Notes on a nanobody for a DUF6455 family protein from Rhodobacterales

The site is a greasy helical patch with polar edges. Aliphatic and aromatic side chains fill its middle, while arginines, an aspartate and a few hydroxyl groups sit around them. A binder has to bury enough nonpolar surface to hold the middle, yet place its charges where the rim can answer them. The target is a DUF6455 family protein from Rhodobacterales, and the binder is a nanobody. Every structure and every binding effect described here is computed; nothing was made or tested in a laboratory.

Target sequence: MSSNILHLGDPVTHFWMTRAVARIMGVNLSDAMAEGALSAKAYSDMVTTCRKCPLVAECQHWLATEAVPQNAAFEGCPNRCTLERLQ

Starting nanobody: EVQLVESGGGLVQPGGSLRLSCAASDYTLSNYIIGWYRQAPGKGREFVAAIDSDGLTLYADSVKGRFTISRDNSKNTVYLQMNSLRAEDTAVYYCAALSEIRGPDPYWGQGTQVTVSS

Backbone model:
């Protein structure tokens, strides 16, 4: 017997990755929520989207090697469109 | 360096409640993502609940409706309120803290034992 097997990424890791990608793109998600540009539900959906991402290792490598914030999306980030709208 | 201390574990009867705490003595946790994980004997570590720096929460399906994660930044503490406890909740519970600034490696506490038994 198995529980529902959804292979979502670790929630804590993906909370971090979501906010880190945003920060590199010049987006502060806390400010966006305080200003009303991003709802709590939309933020939760972004984290879930990040947890489903097949490019975790690539994203983590990109985050580790970026020394300077850029306004460019991480190539392949499933939250790219949402993050670009918040720029 | 973050040093995390879990507390509040103990022995409780089925249907009972406990509140776990995760605190740091040397660092402010307000910009940390905090997760609770548990490990029962002979099993791998299992995600339980998480809260980010803005208070957004996620729960494992097995605990939804019974457990509530919260944070009190004035006390530099994250809580896991556990209600309607069952025998299968028996485990060592760990908190993990992940800094938004320092990178992806979490800091782990030492664990606190929760035992649900009649």
């Amino acid at each position: 017997m198995s529980s529902n097997i959804l292979h979502l990424g670790d929630p804590v890791t993906h909370f971090w990755m979501t906010r880190a990608v945003a920060r590199i793109m010049g987006v502060n998600l806390s400010d966006a929520m305080a200003e009303g540009a991003l709802s709590a539900k939309a933020y939760s959906d972004m984290v879930t989207t990040c947890r489903k991402c097949p490019l975790v290792a690539e994203c983590q490598h990109w985050l580790a090697t970026e020394a300077v914030p850029q306004n460019a999306a991480f190539e392949g980030c499933p939250n790219r469109c949402t993050l670009e709208r918040l720029q | 360096e973050v040093q995390l201390v879990e507390s509040g574990g103990g022995l409780v009867q089925p249907g009972g409640s406990l509140r776990l705490s995760c605190a740091a003595s040397d660092y402010t946790l307000s910009n940390y993502i905090i997760g609770w994980y548990r490990q029962a004997p002979g099993k791998g570590r299992e995600f339980v609940a998480a809260i980010d720096s803005d208070g957004l929460t996620l729960y494992a399906d097995s605990v939804k409706g019974r457990f509530t994660i919260s944070r009190d930044n004035s006390k530099n503490t994250v809580y896991l309120q556990m209600n309607s406890l069952r025998a299968e909740d028996t485990a060592v519970y760990y908190c993990a803290a992940l800094s938004e600034i320092r990178g992806p490696d979490p800091y782990w506490g030492q664990g606190t034992q929760v035992t649900v038994s009649s």

Residues are numbered sequentially along each chain. In the modelled starting complex, binder residues I33, L56, L58 and L98 cover the target's nonpolar centre, chiefly V12, F15, W16 and Y43. Around them, binder D54 and E100 form salt bridges with target R19, D52 hydrogen-bonds to Y43, and framework residue Y37 hydrogen-bonds to D10. This is the first baseline.

The first candidate carries I34L+D54L. In the baseline, I34 in CDR1 has no steady target contact, while D54 in CDR2 pairs with R19 and hydrogen-bonds to S30. The calculation sees essentially no change, and the baseline stays. L54 packs on R19, S30 and Y43 instead, so new nonpolar contact may roughly repay the lost salt bridge.

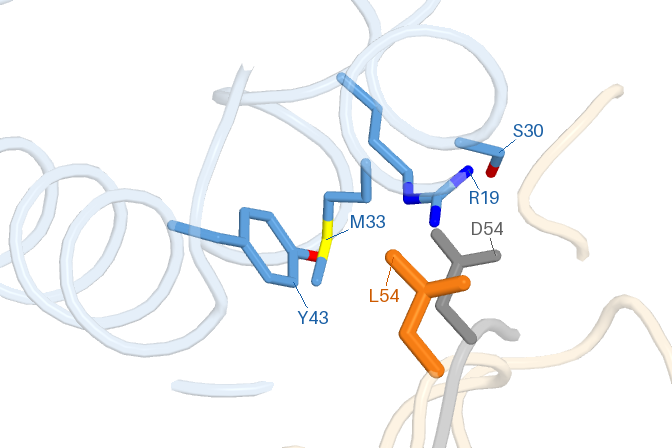
Close-up of D54L with target residues R19, S30, M33 and Y43; the old side chain is gray, the new one orange and the target blue. Dashes in these pictures mark polar contacts in a single prediction; the discussion ignores those that don't recur across predictions.

The next candidate is S53D+L56S, both in CDR2. S53 only grazes R19, while L56 packs on F15 and Y43. Predicted binding is far weaker, and the baseline is kept. The model finds no reliable placement for this variant, so its contacts can't be read. A small polar serine probably fills the nonpolar pocket poorly, though S53D is not tested separately.

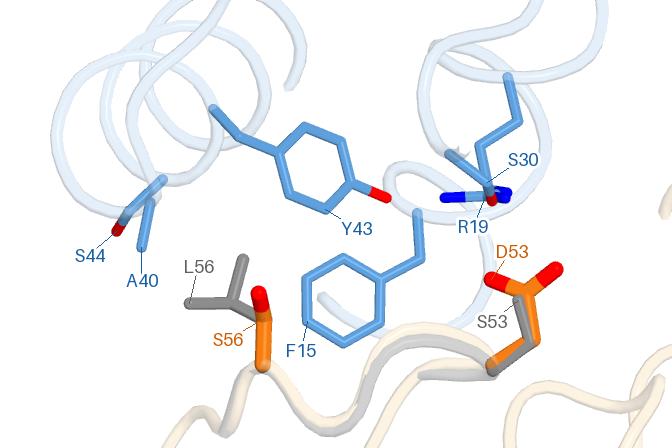
Close-up of L56S and S53D laid onto the earlier design's pose, with target residues including F15, R19 and Y43.

L56T+L98D comes next. L56 again covers F15 and Y43, and L98 in CDR3 packs on V12 and W16. The candidate ranks much worse and is dropped. Its placement is also uncertain. Both substitutions put polarity where the baseline has leucine, and the charged aspartate looks especially ill suited to V12 and W16, but the pair can't be split.

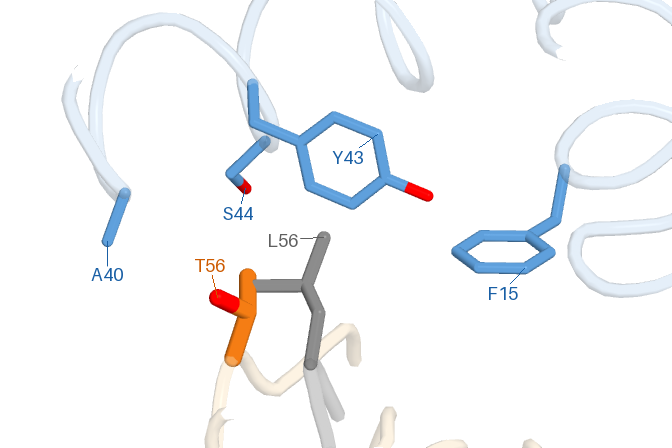
Close-up of L56T with target residues F15, A40, Y43 and S44.

The following candidate, I33L+P104V, touches CDR1 and CDR3. I33 packs on V12, F15 and W16; P104 packs on W16. Computed binding stays level, and the baseline is unchanged. L33 keeps all three of its partners, as expected for a side chain of similar size and greasiness, while V104 loses steady contact with the target.

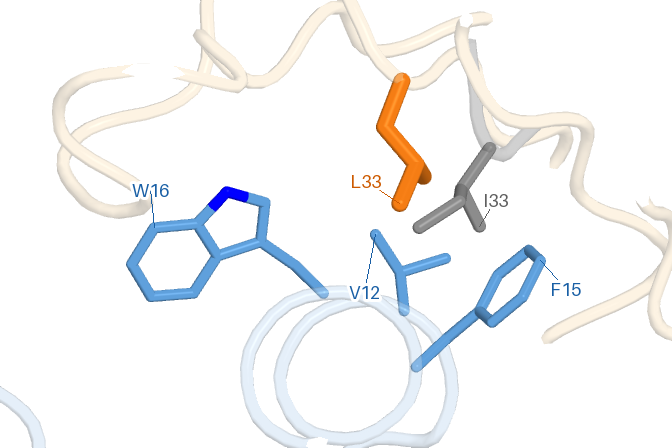
Close-up of I33L with target residues V12, F15 and W16.

S99F+I101N changes two CDR3 positions. The backbone of S99 hydrogen-bonds to W16, and I101 has no steady contact. This candidate is predicted to bind more tightly, and it becomes the new baseline. N101 now hydrogen-bonds to R23 and packs on it, F99 merely brushes W16, and the backbone of R102 picks up a hydrogen bond to W16. A polar asparagine plausibly suits R23 better than isoleucine does, although the gain belongs to the pair.

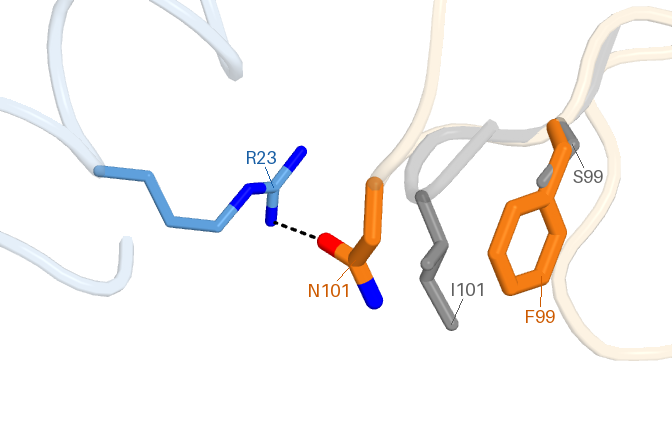
Close-up of I101N and S99F with target residue R23.

From this baseline, the next candidate is G35W+S53Q. G35 lies lightly against V12, and S53 grazes R19. The calculation strongly disfavors the pair, and the baseline stands. No dependable placement emerges. Replacing glycine with bulky tryptophan could crowd the interface, but S53Q may share the blame.

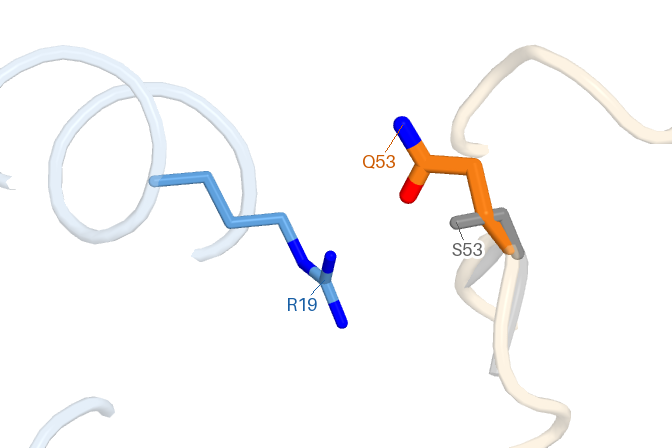
Close-up of S53Q laid onto the earlier design's pose, with target residue R19.

S53G+L58R stays within CDR2. S53 has only its slight touch on R19, whereas L58 now packs on P11 and F15. Computed binding goes down sharply, so the candidate is set aside. The new contacts are unresolved. Arginine brings a positive charge to a spot lined by proline and phenylalanine, a likely mismatch.

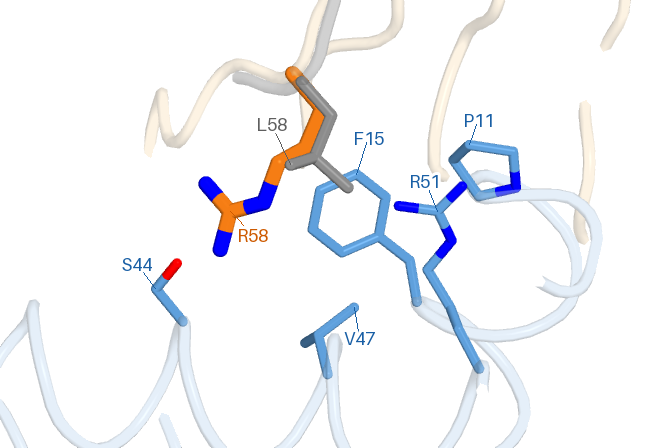
Close-up of L58R laid onto the earlier design's pose, with target residues including P11, F15 and V47.

Next is the triple L58A+L98D+G103R. L58 covers P11 and F15, L98 covers V12 and W16, and G103 sits lightly beside W16. The triple ranks far below the baseline, which remains in place. Again the model offers no trustworthy pose. Alanine would bury less surface than leucine, and aspartate again puts charge in a nonpolar spot; how much each matters is unknown.

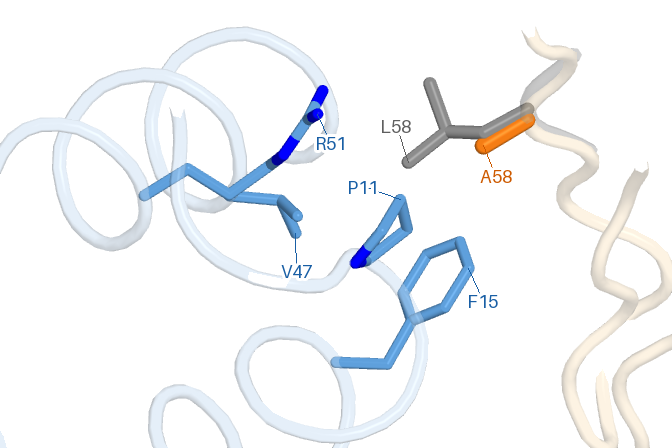
Close-up of L58A laid onto the earlier design's pose, with target residues P11, F15, V47 and R51.

I33R+F99L follows. I33 packs on V12, F15 and W16, while F99 only brushes W16. Predicted binding is much weaker, and the substitutions are not carried forward. The pose is unsettled. Since I33 holds much the larger contact, a charged arginine among three nonpolar side chains is the likelier problem, but only as an inference.

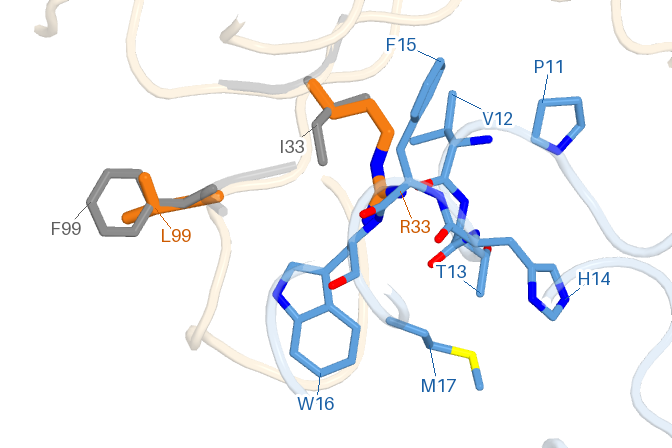
Close-up of I33R and F99L laid onto the earlier design's pose, with target residues including V12, F15 and W16.

The next candidate, D52W+L58V, starts from a D52 that now pairs with R19, hydrogen-bonds to Y43 and packs on F15 and Y43. L58 packs on P11 and F15. The result is a large predicted loss, and the baseline holds. No firm contacts can be assigned. Tryptophan can't replace the aspartate's negative charge opposite R19, which may explain part of the drop.

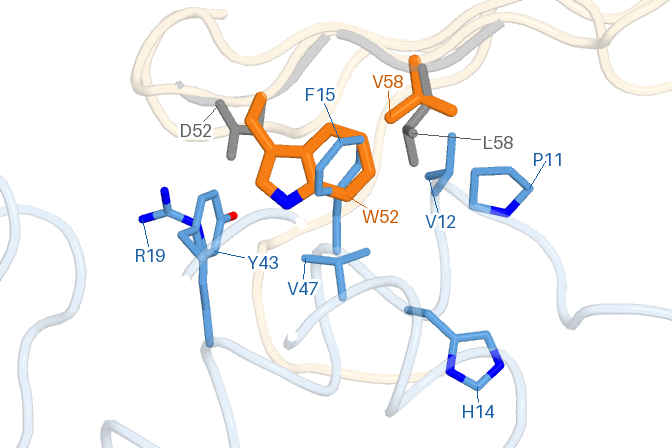
Close-up of D52W and L58V laid onto the earlier design's pose, with target residues including F15, R19 and Y43.

L56I+P106K pairs a CDR2 residue with one late in CDR3. L56 packs on F15, Y43 and S44; P106 has no steady contact. The calculation favors this candidate, which becomes the baseline. I56 packs on F15, M33, A40 and Y43, while K106 forms a salt bridge with D10, hydrogen-bonds to T13 and packs on V12. Opposite charges at K106 and D10 offer a plausible reason. The backbone hydrogen bond from R102 to W16 and the packing of N101 on R23 are lost, so the gain outweighs some cost.

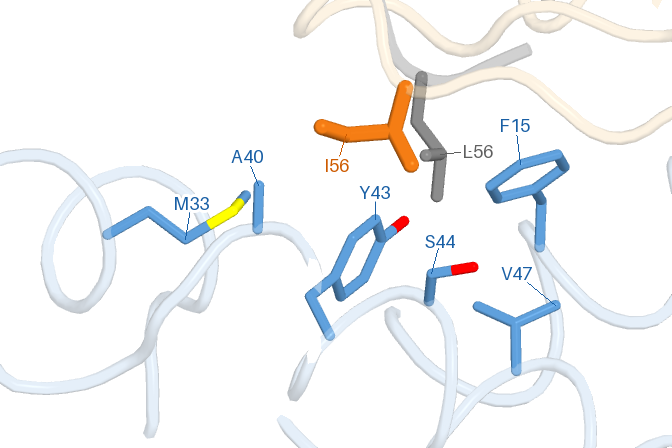
Close-up of L56I with target residues including F15, M33, A40 and Y43.

I34V+D54Y is tried on that baseline. I34 lightly touches V12; D54 pairs with R19, hydrogen-bonds to S30 and packs on S30 and M33. This candidate ranks worse and is not kept. V34 retains its light touch, but Y54 packs only on S30. The lost salt bridge might contribute, yet D54L gave it up earlier without a clear change, so the contacts don't settle the cause.

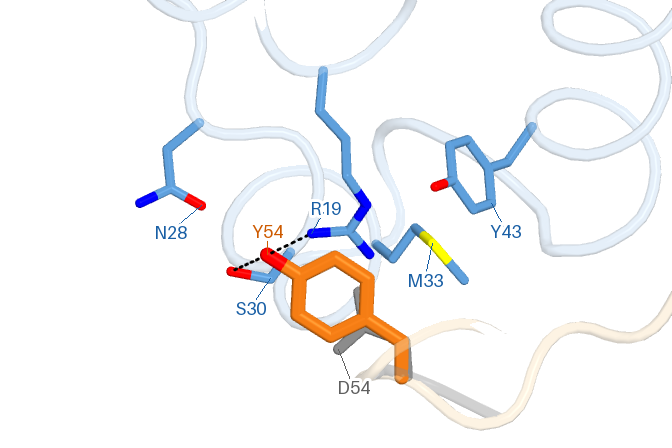
Close-up of D54Y with target residues including R19, S30, M33 and Y43.

D54Y returns in D54Y+L98M+F99D. D54 has the contacts just described, L98 packs on V12 and W16, and F99 brushes W16. This time computed binding goes up, and the triple becomes the baseline. Y54 packs on both S30 and M33, M98 reaches T13 as well as V12 and W16, D99 still only brushes W16, and N101 packs on R23 again. Methionine's long nonpolar side chain may help, but no single substitution can claim the improvement.

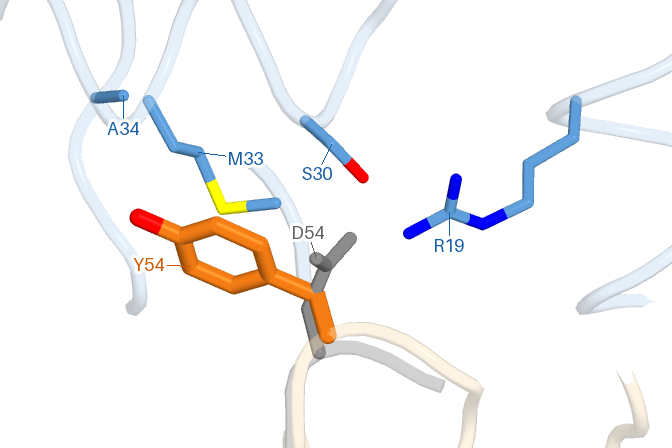
Close-up of D54Y with target residues R19, S30, M33 and A34.

The next candidate is I33V+P104R. I33 packs on V12, F15 and W16, and P104 also packs on W16. It is predicted to bind far more weakly, leaving the baseline as it was. V33 keeps V12 and F15 but loses W16, and R104 has no steady contact. Valine is smaller than isoleucine, which fits the lost packing; the arginine's share is unclear, since P104V also lost contact without a clear penalty.

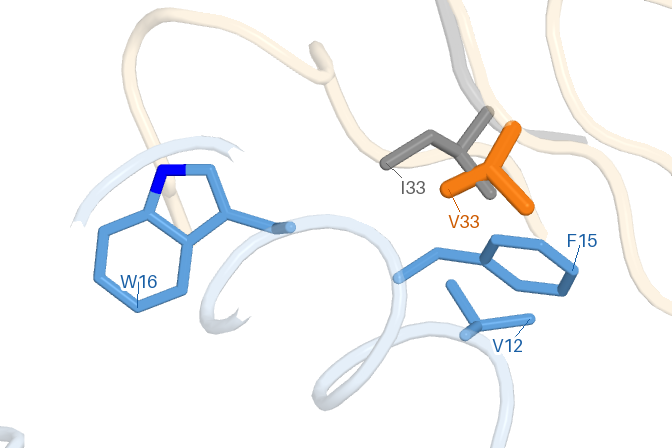
Close-up of I33V with target residues V12, F15 and W16.

I33V+I56F+L58W alters three nonpolar positions. I33 has its usual three partners, I56 packs on F15, M33, A40, Y43 and S44, and L58 packs on F15. The triple is strongly disfavored by the calculation and goes no further. V33 loses W16 and F56 loses F15 and S44, while W58 gains S44 and V47. N101 no longer packs on R23. The larger aromatic rings may fit this surface less well, though the contact changes alone don't explain so large a drop.

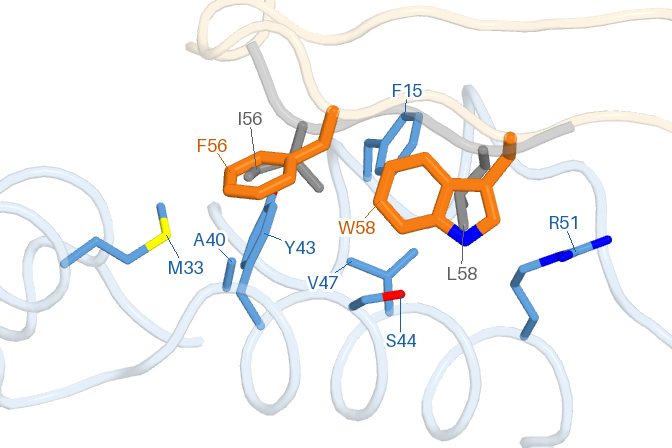
Close-up of L58W and I56F with target residues including F15, M33, Y43 and V47.

L58G+R102H comes next. L58 packs on F15, and R102 barely meets W16. Predicted binding again falls a long way, and the baseline remains. G58 makes no steady contact, while H102 is as marginal as R102 was. Y54 gains R19 but loses M33, the backbone of E100 gains a hydrogen bond to W16, and N101 loses its packing on R23. Glycine has no side chain to cover F15, a likely part of the loss.

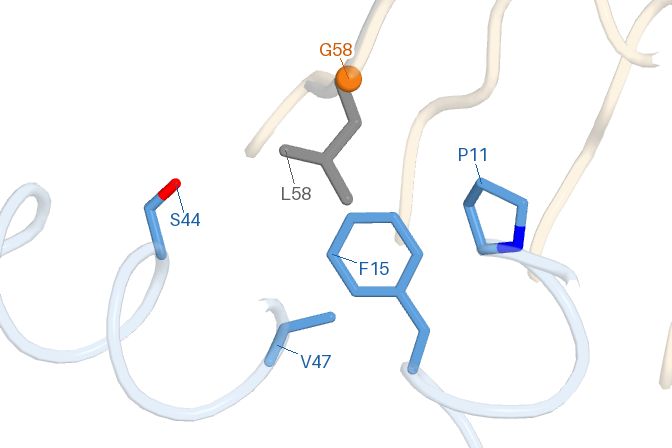
Close-up of L58G with target residues P11, F15, S44 and V47.

The last candidate is A50L+D52S+I56V, all in CDR2. A50 packs on F15, D52 holds R19 and Y43, and I56 spans F15, M33, A40, Y43 and S44. It ranks far worse, so the baseline is final. L50 still packs on F15, S52 has no steady contact, and V56 loses F15 and S44. Elsewhere, Y37 loses D10 and I33 loses V12, despite new contacts from F47, Y54 and E100. Serine lacks the charge to pair with R19, a probable contributor.

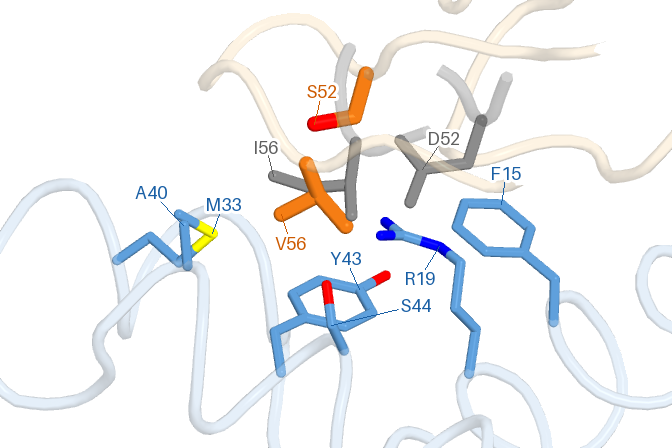
Close-up of I56V and D52S with target residues including F15, R19, M33 and Y43.

The overall best is therefore the D54Y+L98M+F99D design. Relative to the start it carries D54Y, L56I, L98M, S99D, I101N and P106K, and its predicted binding is far stronger.

Final nanobody: EVQLVESGGGLVQPGGSLRLSCAASDYTLSNYIIGWYRQAPGKGREFVAAIDSYGITLYADSVKGRFTISRDNSKNTVYLQMNSLRAEDTAVYYCAAMDENRGPDKYWGQGTQVTVSS

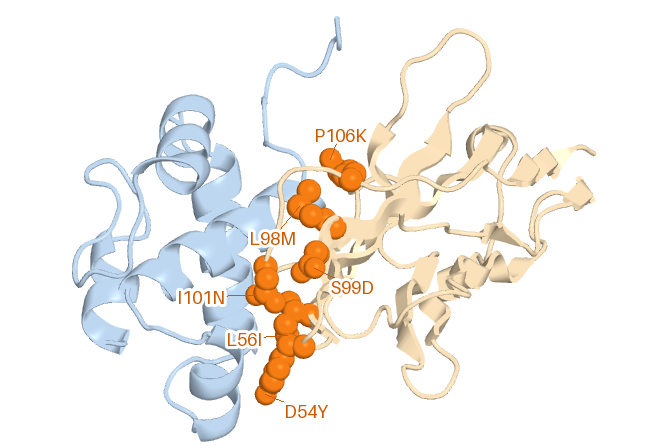
The whole final complex, with the target pale blue, the binder pale orange and the side chains that differ from the start shown as orange spheres.

What the predictions favor is a nonpolar core with charges at chosen points. At binder position 33, isoleucine or leucine keeps V12, F15 and W16 covered; valine and arginine appear only in candidates that fall badly. Position 56 favors leucine or isoleucine against F15 and Y43, while serine, threonine, phenylalanine and valine all sit in losing combinations. Position 58 looks best left as leucine: arginine, alanine, valine, tryptophan and glycine all accompany large losses. Position 98 suits leucine or methionine over V12 and W16, and aspartate there is worth avoiding. Most of these substitutions came with partners, so the pattern is firmer than any single verdict.

At the rim, D52 is worth keeping for R19 and Y43. E100 also pairs with R19, but it was never varied. N101 suits R23, and K106 suits D10 and T13, each supported by a candidate that improved as a pair. Position 54 is more forgiving: aspartate, leucine and tyrosine all appear in competitive designs, with tyrosine's value depending on its company. P104 tolerates valine in one pairing, while arginine appears only in a poor one. Changes at S53 and G35 occur only in losing combinations, so both are best left alone until tested singly.